# Sequential replacements in a nanobody against a 2'-5' RNA ligase family protein

The target is a 2'-5' RNA ligase family protein from Coprobacillaceae; the sequence shown may be one domain of it.

Target sequence: MYHLSLYFDEKTTKQLQTYQIHLSQSLKPTVHLTLIRFDSHHLDWIIQELDNLLKEYRIFELYFVSLGSLQAKHLFIQPVYHASLHDLMKKIDLIIKCDPSVHLSSYYQFLNWLPHVTIARNQNRQQITQNFSLLNQQFKPFKGKVTQIRLTHLQPYQEIKVWNLR

Starting nanobody (VHH), numbered sequentially along the chain: QVQLQESGGGLVQPGGSLRLSCAASGSTSPPYAMGWYRQDPGKGRELVALINNRGRTLYAGSVKGRFTISRDNAKNTVYLEMSSLKPEDTAVYYCNAVQSSGRYSSENFWGQGTQVTVSS

This is the structural model for those sequences.
């Protein structure tokens, strides 16, 4: 299973990590926004297409505006679904749709995808209520910078390709 | 909506050659990628070859070295030159195009299929 994810500058990373630490969470990999999870029998072709797209891709901002819960088990911080994020996802979707061996979960299908940065996992409903209340006292919307995109494998963990945005 | 018109299928002897053609129409911009898939009865479609709008190609391992995909962007047409054909290549061959939708994610468009039969 491969993951393609956004990573942030040091300031944004620290700010997002503060919320994880406040909830006594230590999540790995570090704070990130997953664009897509997939498998493929043609990964080399996908990497070459992603390289053509991403090797000169510009740094862009996200505006983190809300707290949310996914399936009453995970807490996350959510950005505005800005045109820059939408445009990136359309370009990635075109590449992925060319490879019929790709399996894509419904959560990462273009119209079903909810961009988010997870700050707590595996919570029960009481924990969600308590932790949301705690975060709501401190959360203020903030801008973050996307500076890197990574393609990773999780089992075993391996960074396959890293693109530093310009 | 993209419409795909296939031609070139037929019956051929083992070791023979065929050329498949597929023309795309119904869109003002060329598809991002075009390709060929094939299907045995009762199974899903499998990739044979694809070519994107920059000329990058991908082949199934079973056809690499024997089949060549090419594209004429001016005609929005994709070709599959098949040589050294084997009985295992017998299938319905479907043309495919990948296009960005204005309202939705990228879409796959399919032709109706053309039969290729390789028999001794």
């Amino acid at each position: 299973m491969y993951h393609l994810s956004l990573y942030f500058d040091e300031k944004t990373t620290k700010q997002l990590q503060t919320y994880q630490i406040h909830l006594s969470q230590s999540l790995k990999p570090t704070v990130h926004l997953t664009l897509i999870r997939f498998d493929s029998h043609h990964l080399d072709w996908i990497i070459q297409e992603l390289d053509n797209l991403l090797k000169e891709y510009r740094i862009f901002e996200l505006y983190f505006v809300s707290l949310g819960s996914l399936q009453a088990k995970h807490l996350f911080i959510q950005p505005v679904y800005h045109a820059s994020l939408h445009d990136l996802m359309k370009k990635i979707d075109l590449i992925i749709k060319c490879d019929p061996s790709v399996h894509l979960s419904s959560y990462y299908q273009f119209l079903n995808w909810l961009p988010h940065v997870t700050i707590a996992r595996n919570q029960n409903r009481q924990q969600i209520t308590q932790n949301f209340s705690l975060l709501n006292q401190q959360f203020k919307p903030f801008k973050g910078k996307v500076t890197q995109i990574r393609l990773t494998h999780l089992q075993p963990y391996q960074e396959i390709k890293v693109w530093n945005l310009r | 909506q993209v419409q795909l018109q296939e031609s070139g299928g037929g019956l051929v002897q083992p070791g023979g050659s065929l050329r498949l053609s597929c023309a795309a129409s119904g869109s003002t911009s060329p598809p991002y990628a075009m390709g060929w898939y094939r299907q045995d009865p009762g199974k899903g479609r499998e990739l044979v070859a694809l070519i994107n709008n920059r000329g990058r190609t991908l082949y199934a391992g079973s056809v690499k070295g024997r089949f060549t995909i090419s594209r004429d962007n001016a005609k929005n047409t994709v070709y599959l030159e098949m040589s050294s054909l084997k009985p295992e290549d017998t299938a319905v061959y479907y043309c495919n195009a990948v296009q960005s939708s204005g309202r939705y994610s990228s879409e796959n468009f399919w032709g109706q299929g053309t039969q290729v039969t390789v028999s001794s």

Every structure, contact and binding effect described here is computed, and none has been measured.

## 1. CDR1 position 32 and CDR2 position 50

Here is the takeaway for Y to H at position 32 with L to I at position 50: binding is predicted to deteriorate. In the parent sequence, binder Y32 hydrogen-bonds to target E49 and lies against target L94 and C98, while binder L50 contacts target W45 and C98. The model does not place the variant reliably, so the contacts of H32 and I50 cannot be read. One possible reason is that H, smaller and more polar than Y, fills the space beside L94 and C98 less well. The two replacements are not separated, and the parent sequence stays in place.

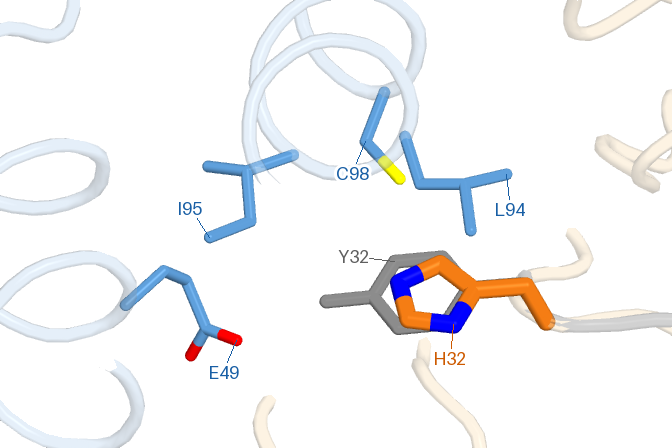
Y to H at position 32, with the old side chain in gray, the new one in orange and target residues E49, L94, I95 and C98 in blue. These views use one predicted model apiece and draw its polar contacts as dashes; the text counts only contacts that most of the models share.

## 2. CDR2 position 52 and CDR3 position 106

For the binder in complex with the target, the variant with N to S at position 52 and S to A at position 106 is predicted to be a strongly affinity-enhancing change. Binder N52 hydrogen-bonds to target E49; S52 makes only slight contact with target W45 and E49. Binder S106 bonds to target D93 through both its backbone and its side chain. A106 gives up the side-chain bond but keeps the backbone one, along with its contacts to D93, L94 and K97. Binder R54 also loses its salt bridge with E49. The listed contacts shrink rather than grow, so they do not explain the gain, which belongs to the pair. This variant becomes the parent sequence.

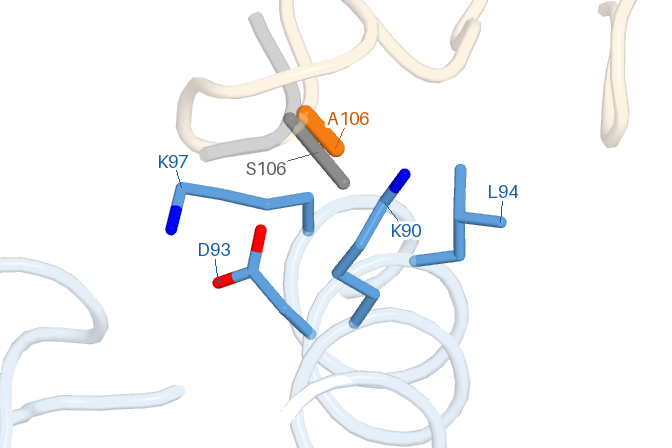
S to A at position 106, shown with target residues K90, D93, L94 and K97.

## 3. CDR1 position 32 and CDR2 position 50

In this binder, Y to G at position 32 with L to Q at position 50 is predicted to reduce binding sharply. Before the change, binder Y32 hydrogen-bonds to target E49 and contacts L94, I95 and C98, and binder L50 rests on target W45. The variant has no trustworthy placement, so its new contacts are unknown. G has no side chain with which to replace those of Y, and this absence plausibly contributes to the loss. The polar Q at position 50 changes at the same time, so the blame cannot be divided. The parent sequence is kept.

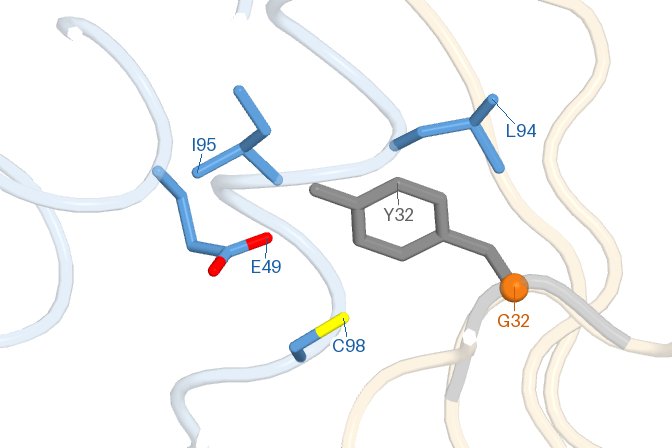
Y to G at position 32, laid onto the earlier design's pose, with target residues E49, L94, I95 and C98.

## 4. CDR2 position 54 and CDR3 position 98

Engagement of the target by the variant with R to N at position 54 and V to A at position 98 is predicted to wane. Binder R54 lies against target N52, whereas N54 makes only slight contact with target E49 and N52. Binder V98 touches target K97 and C98; A98 retains C98 alone. Elsewhere, binder L47 moves from target P100 to H42, binder W110 takes up contact with P100, and binder N108 gains a hydrogen bond to the backbone of K97. These gains do not offset the loss in the prediction. Both new side chains are smaller, which may leave the surface less well covered. The parent sequence does not change.

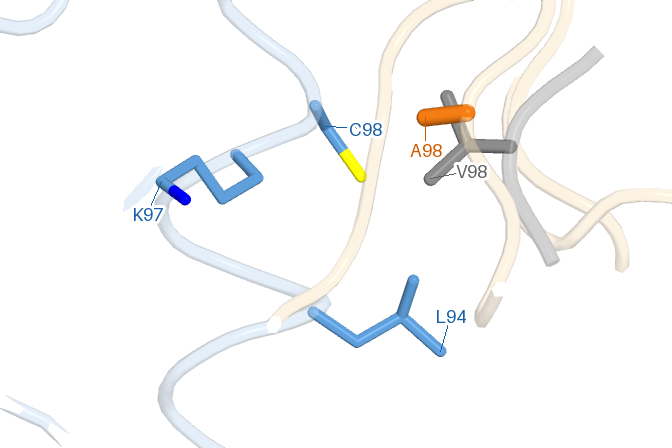
V to A at position 98, shown with target residues L94, K97 and C98.

## 5. CDR2 position 56 and CDR3 position 105

Binding affinity following R to S at position 56 with S to G at position 105 turns out essentially unchanged in the prediction. Binder R56 begins with a salt bridge to target E49, a hydrogen bond to Q48 and contacts with W45, Q48 and E49; S56 keeps a single hydrogen bond to E49. Binder S105 hydrogen-bonds to target D93 and K97, while G105 lies only loosely near D93 and F110. Much is lost on paper at little predicted cost, perhaps because the small, polar S56 still satisfies the acidic E49. The variant is not carried forward.

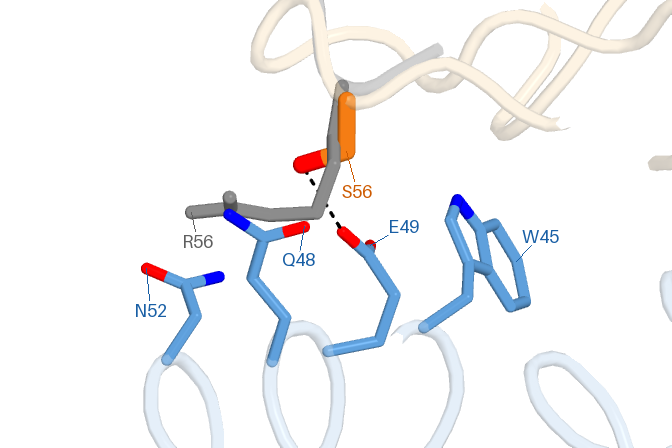
R to S at position 56, shown with target residues W45, Q48, E49 and N52.

## 6. CDR2 position 56 and CDR3 position 105

Here is the takeaway for R to K at position 56 with S to D at position 105: binding is predicted to deteriorate sharply. K56 keeps contact with target E49 but loses the salt bridge, the hydrogen bond to Q48 and the contact with W45 that R56 provides. Binder R54 picks up a salt bridge with E49. At position 105, the hydrogen bonds from S to target D93 and K97 disappear; D105 instead contacts F110 and L111 and sits close to D93. Two negative charges near each other should repel, which is a likely part of the loss, though the pair is not separated. The parent sequence remains.

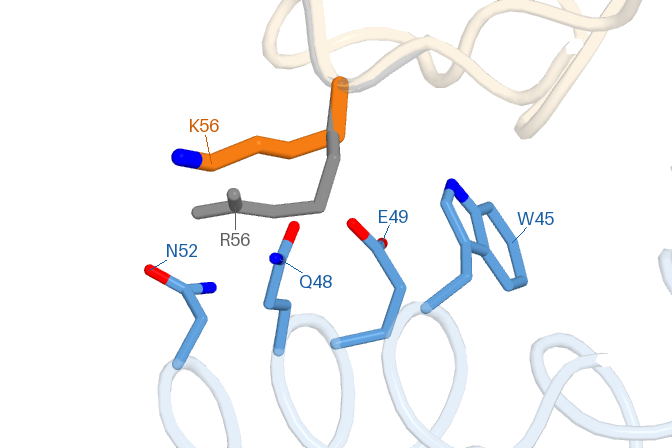
R to K at position 56, shown with target residues W45, Q48, E49 and N52.

## 7. CDR1 position 33 and CDR3 position 102

For the binder in complex with the target, the variant with A to P at position 33 and G to S at position 102 is predicted to be a strongly affinity-reducing change. Neither original residue does much at the interface: binder A33 grazes target C98, and binder G102 grazes target K90. The variant's pose is too uncertain to show what P33 and S102 touch. Both new residues are larger than those they replace, so crowding is a reasonable suspicion, but which position matters more is unresolved. The parent sequence carries on.

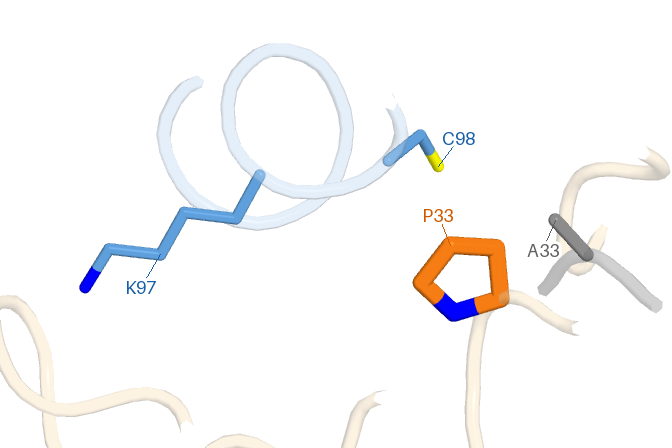
A to P at position 33, shown with target residues K97 and C98.

## 8. CDR2 position 50 and CDR3 position 104

In this binder, L to D at position 50 with Y to W at position 104 is predicted to reduce binding sharply. Binder L50 sits against target W45, and binder Y104 against target L111. No dependable pose emerges for D50 or W104. Putting a charged D where a greasy L faces an aromatic W is a poor match of polarity, and this may account for part of the drop. The effect of the larger W at position 104 cannot be judged separately. The variant is set aside.

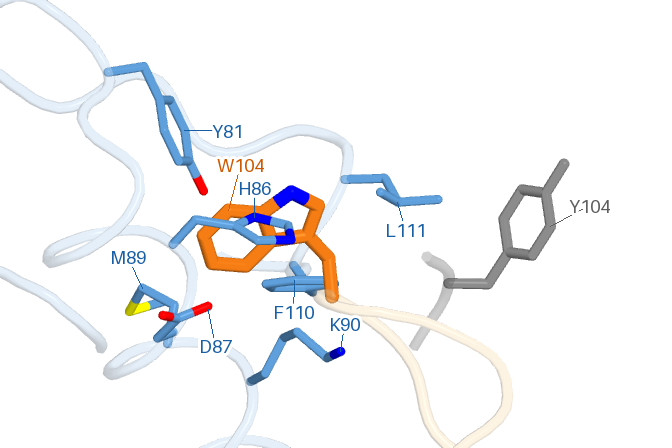
Y to W at position 104, laid onto the earlier design's pose, with target residues Y81, H86, D87, M89, K90, F110 and L111.

## 9. CDR1 position 32 and CDR3 position 106

Engagement of the target by the variant with Y to I at position 32 and A to F at position 106 is predicted to wane sharply. Binder Y32 offers a hydrogen bond to target E49 and contacts with L94, I95 and C98. Binder A106 pairs a backbone hydrogen bond to target D93 with contacts to D93, L94 and K97. The model gives no reliable placement for I32 or F106. I keeps a hydrophobic side chain but cannot hydrogen-bond to E49 as Y does, a plausible source of some of the loss. The much larger F at position 106 may matter as much. The parent sequence holds.

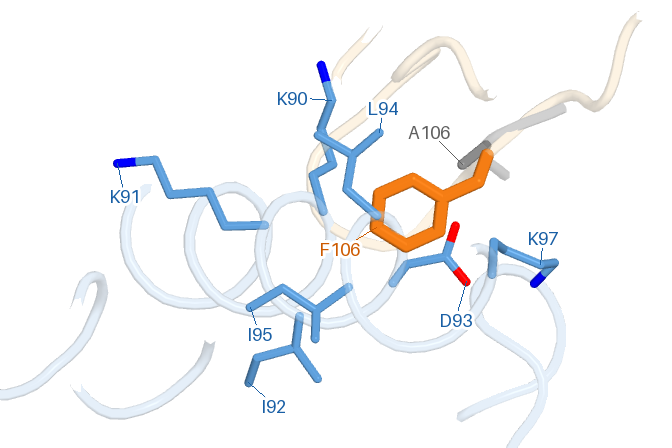
A to F at position 106, laid onto the earlier design's pose, with target residues K90, K91, I92, D93, L94, I95 and K97.

## 10. CDR2 position 54 and CDR3 position 105

Binding affinity following R to K at position 54 with S to K at position 105 turns out lower in the prediction. Binder R54 lies against target N52; K54 only grazes it. Binder S105 gives up its hydrogen bonds to target D93 and K97, and K105 rests on F110 instead. A positive charge might be expected to suit the nearby acidic D93, yet no such contact appears. The contacts do not settle why the pair does worse, particularly as G at position 105 also loses those hydrogen bonds in a variant with little predicted change. The parent sequence is retained.

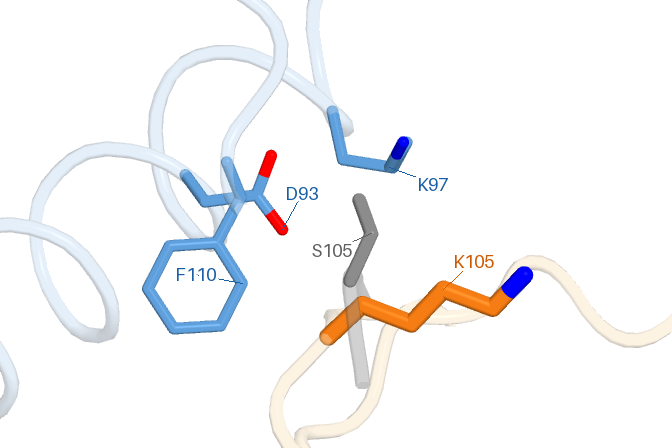
S to K at position 105, shown with target residues D93, K97 and F110.

## 11. CDR2 position 54 and CDR3 position 108

Here is the takeaway for R to L at position 54 with N to H at position 108: binding is predicted to improve. L54 keeps the contact with target N52 that R54 makes, without carrying a charge. Binder N108 only brushes target K97, whereas the H108 side chain hydrogen-bonds to the backbone of K97. Against this, binder R56 loses its contact with W45 and its hydrogen bond to Q48. The new polar contact from H108 may help, but the improvement cannot be assigned to either replacement alone. The variant becomes the parent sequence.

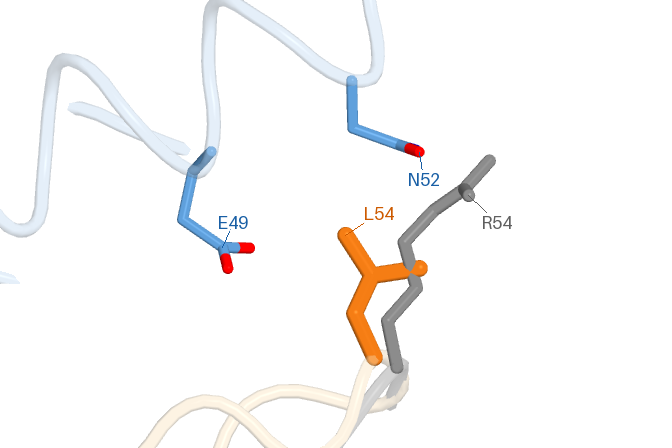
R to L at position 54, shown with target residues E49 and N52.

## 12. CDR3 positions 101 and 105

For the binder in complex with the target, the variant with S to T at position 101 and S to P at position 105 is predicted to be a nearly affinity-neutral change. Binder S101 hydrogen-bonds to target K90 through its backbone, and T101 has no lasting contact. Binder S105 hydrogen-bonds to target D93 and touches K90 and D93; P105 merely skims D93 and K97. In exchange, binder L50 gains contact with target C98, and binder Y104 with H86 and M89. These added contacts may compensate for the lost polar ones. The parent sequence stays as it is.

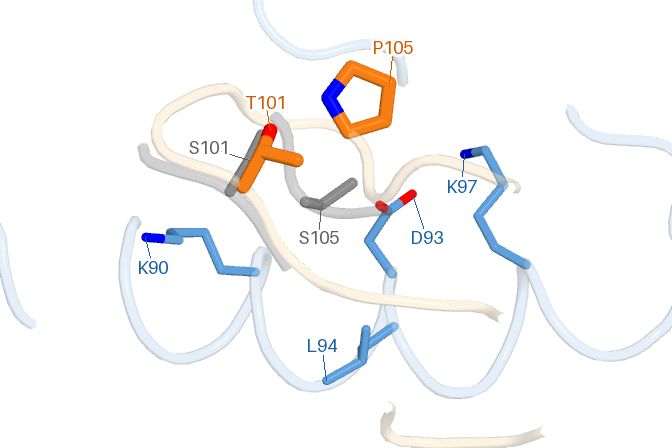
S to T at position 101 and S to P at position 105, shown with target residues K90, D93, L94 and K97.

## 13. CDR2 positions 56 and 58

In this binder, R to S at position 56 with L to P at position 58 is predicted to reduce binding sharply. S56 has only loose contact with target Q48, E49 and N52, in place of R56's salt bridge to E49 and backbone hydrogen bond to W45. P58 keeps target W45 but loses H42. The binder also shifts on the target, and Y32 loses its hydrogen bond to E49; new contacts from Y104 and H108 do not compensate. Since S at position 56 is tolerated in an earlier variant, the smaller P58 is the likelier culprit, although the parent sequence differs between the two. This variant is dropped.

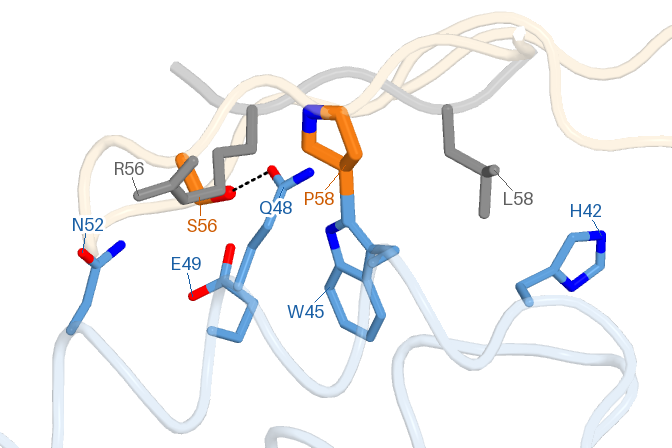
R to S at position 56 and L to P at position 58, shown with target residues H42, W45, Q48, E49 and N52.

## 14. CDR2 positions 53 and 58

Engagement of the target by the variant with N to I at position 53 and L to I at position 58 is predicted to intensify. Binder position 53 has no lasting target contact before or after. At position 58, I covers the same target residues as L, H42 and W45, and is equally hydrophobic. Binder R56 gains a hydrogen bond to target Q48, which may contribute. The direct contacts of the two new residues do not otherwise explain the gain, and it remains a joint result. The variant is carried forward as the parent sequence.

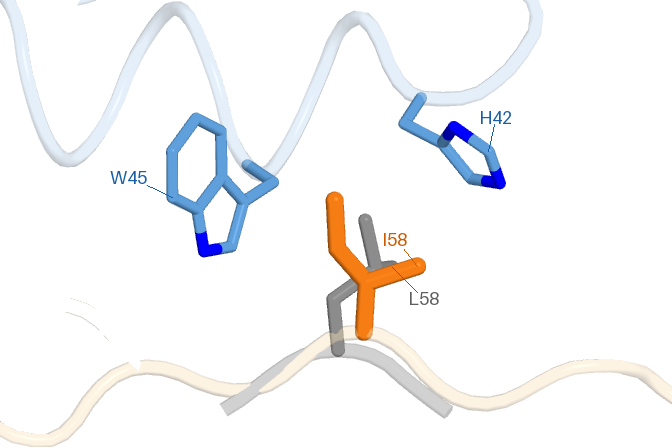
L to I at position 58, shown with target residues H42 and W45.

## 15. CDR1 position 33 and CDR2 position 56

Binding affinity following A to N at position 33 with R to Y at position 56 turns out far lower in the prediction. Binder A33 lies against target C98. Binder R56 forms a salt bridge with target E49, hydrogen-bonds to Q48, and bonds to W45 through its backbone. The new residues have no confident placement. Y lacks the positive charge that R sets against E49, and N is larger and more polar than the A beside C98; either could hurt. The parent sequence is unchanged.

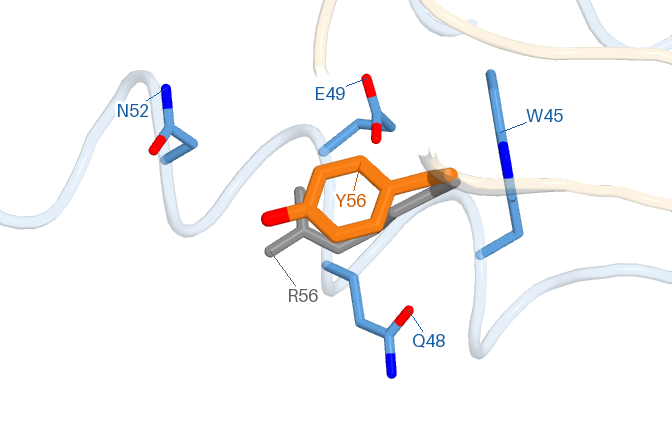
R to Y at position 56, laid onto the earlier design's pose, with target residues W45, Q48, E49 and N52.

## 16. CDR1 position 32 and CDR2 position 52

Here is the takeaway for Y to H at position 32 with S to D at position 52: binding is predicted to deteriorate sharply. In the parent sequence, binder Y32 and S52 both hydrogen-bond to target E49, and Y32 also covers L94, I95 and C98. The variant's pose is unreliable. D52 would bring a negative charge towards the acidic E49, so repulsion is a plausible cause, alongside the loss of Y32. The parent sequence persists.

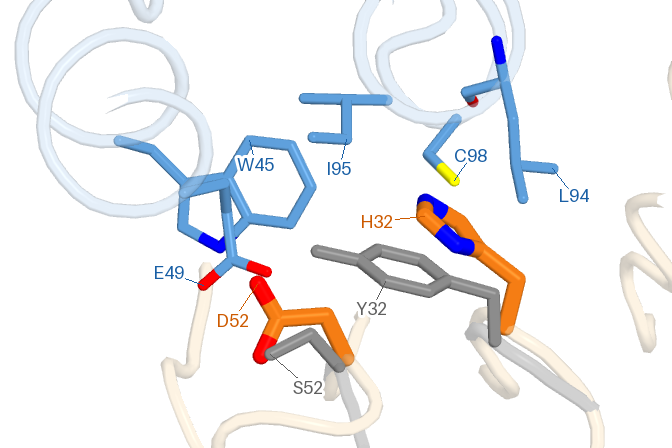
Y to H at position 32 and S to D at position 52, laid onto the earlier design's pose, with target residues W45, E49, L94, I95 and C98.

## 17. CDR3 positions 99 and 106

For the binder in complex with the target, the variant with Q to W at position 99 and A to F at position 106 is predicted to be a strongly affinity-reducing change. Binder Q99 only grazes target L94, while A106 sits compactly against L94 and K97. Neither new residue is placed with confidence. Both are large and aromatic, and may be too bulky for a closely packed stretch of CDR3. The parent sequence is not replaced.

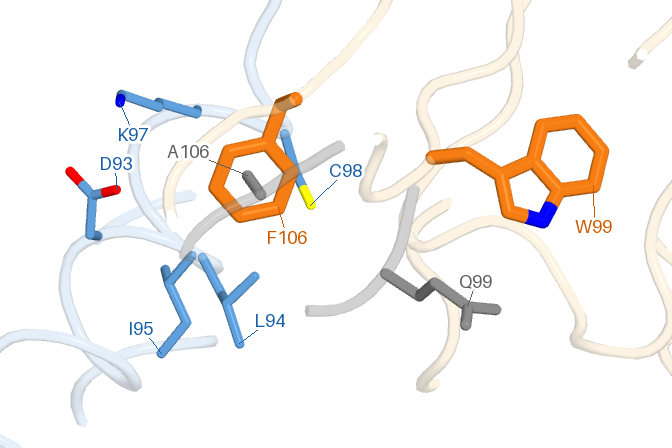
Q to W at position 99 and A to F at position 106, shown with target residues D93, L94, I95, K97 and C98.

## The best design

The best design overall is the variant from section 14, predicted to bind far better than the starting nanobody. It carries S52, I53, L54, I58, A106 and H108.

Final sequence: QVQLQESGGGLVQPGGSLRLSCAASGSTSPPYAMGWYRQDPGKGRELVALISILGRTIYAGSVKGRFTISRDNAKNTVYLEMSSLKPEDTAVYYCNAVQSSGRYSAEHFWGQGTQVTVSS

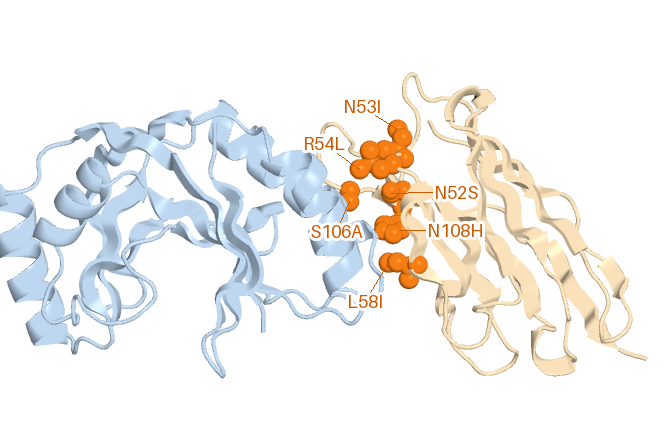
The whole final complex, with the target in pale blue, the binder in pale orange and the side chains that differ from the start as orange spheres.

## What this target favors in a binder

The predictions favor a binder that covers the hydrophobic patch of target W45, L94, I95 and C98 while meeting the acidic E49 with polar or positive groups. Y at position 32 does both, and H, G and I all accompany losses there. L at position 50 suits W45; I, Q and D each appear in weaker variants. These replacements always come in pairs, so the evidence is consistent rather than conclusive.

Position 58 favors a hydrophobic side chain against H42 and W45, with I in the best design and P in a much weaker variant. At position 54, L does well where N and K do not, each with a partner. Position 56 is less clear: R makes the most contacts with E49 and Q48, yet S is tolerated once.

Small residues are favored at positions 33 and 106, where every larger replacement tried accompanies a large loss. S at position 52 and H at position 108 add polar contacts, to E49 and to the backbone of K97. Position 105 tolerates G or P in pairs, but K and D do worse.

The predictions advise against negative charge near E49 or D93, and against bulk where CDR3 lies close to L94 and K97.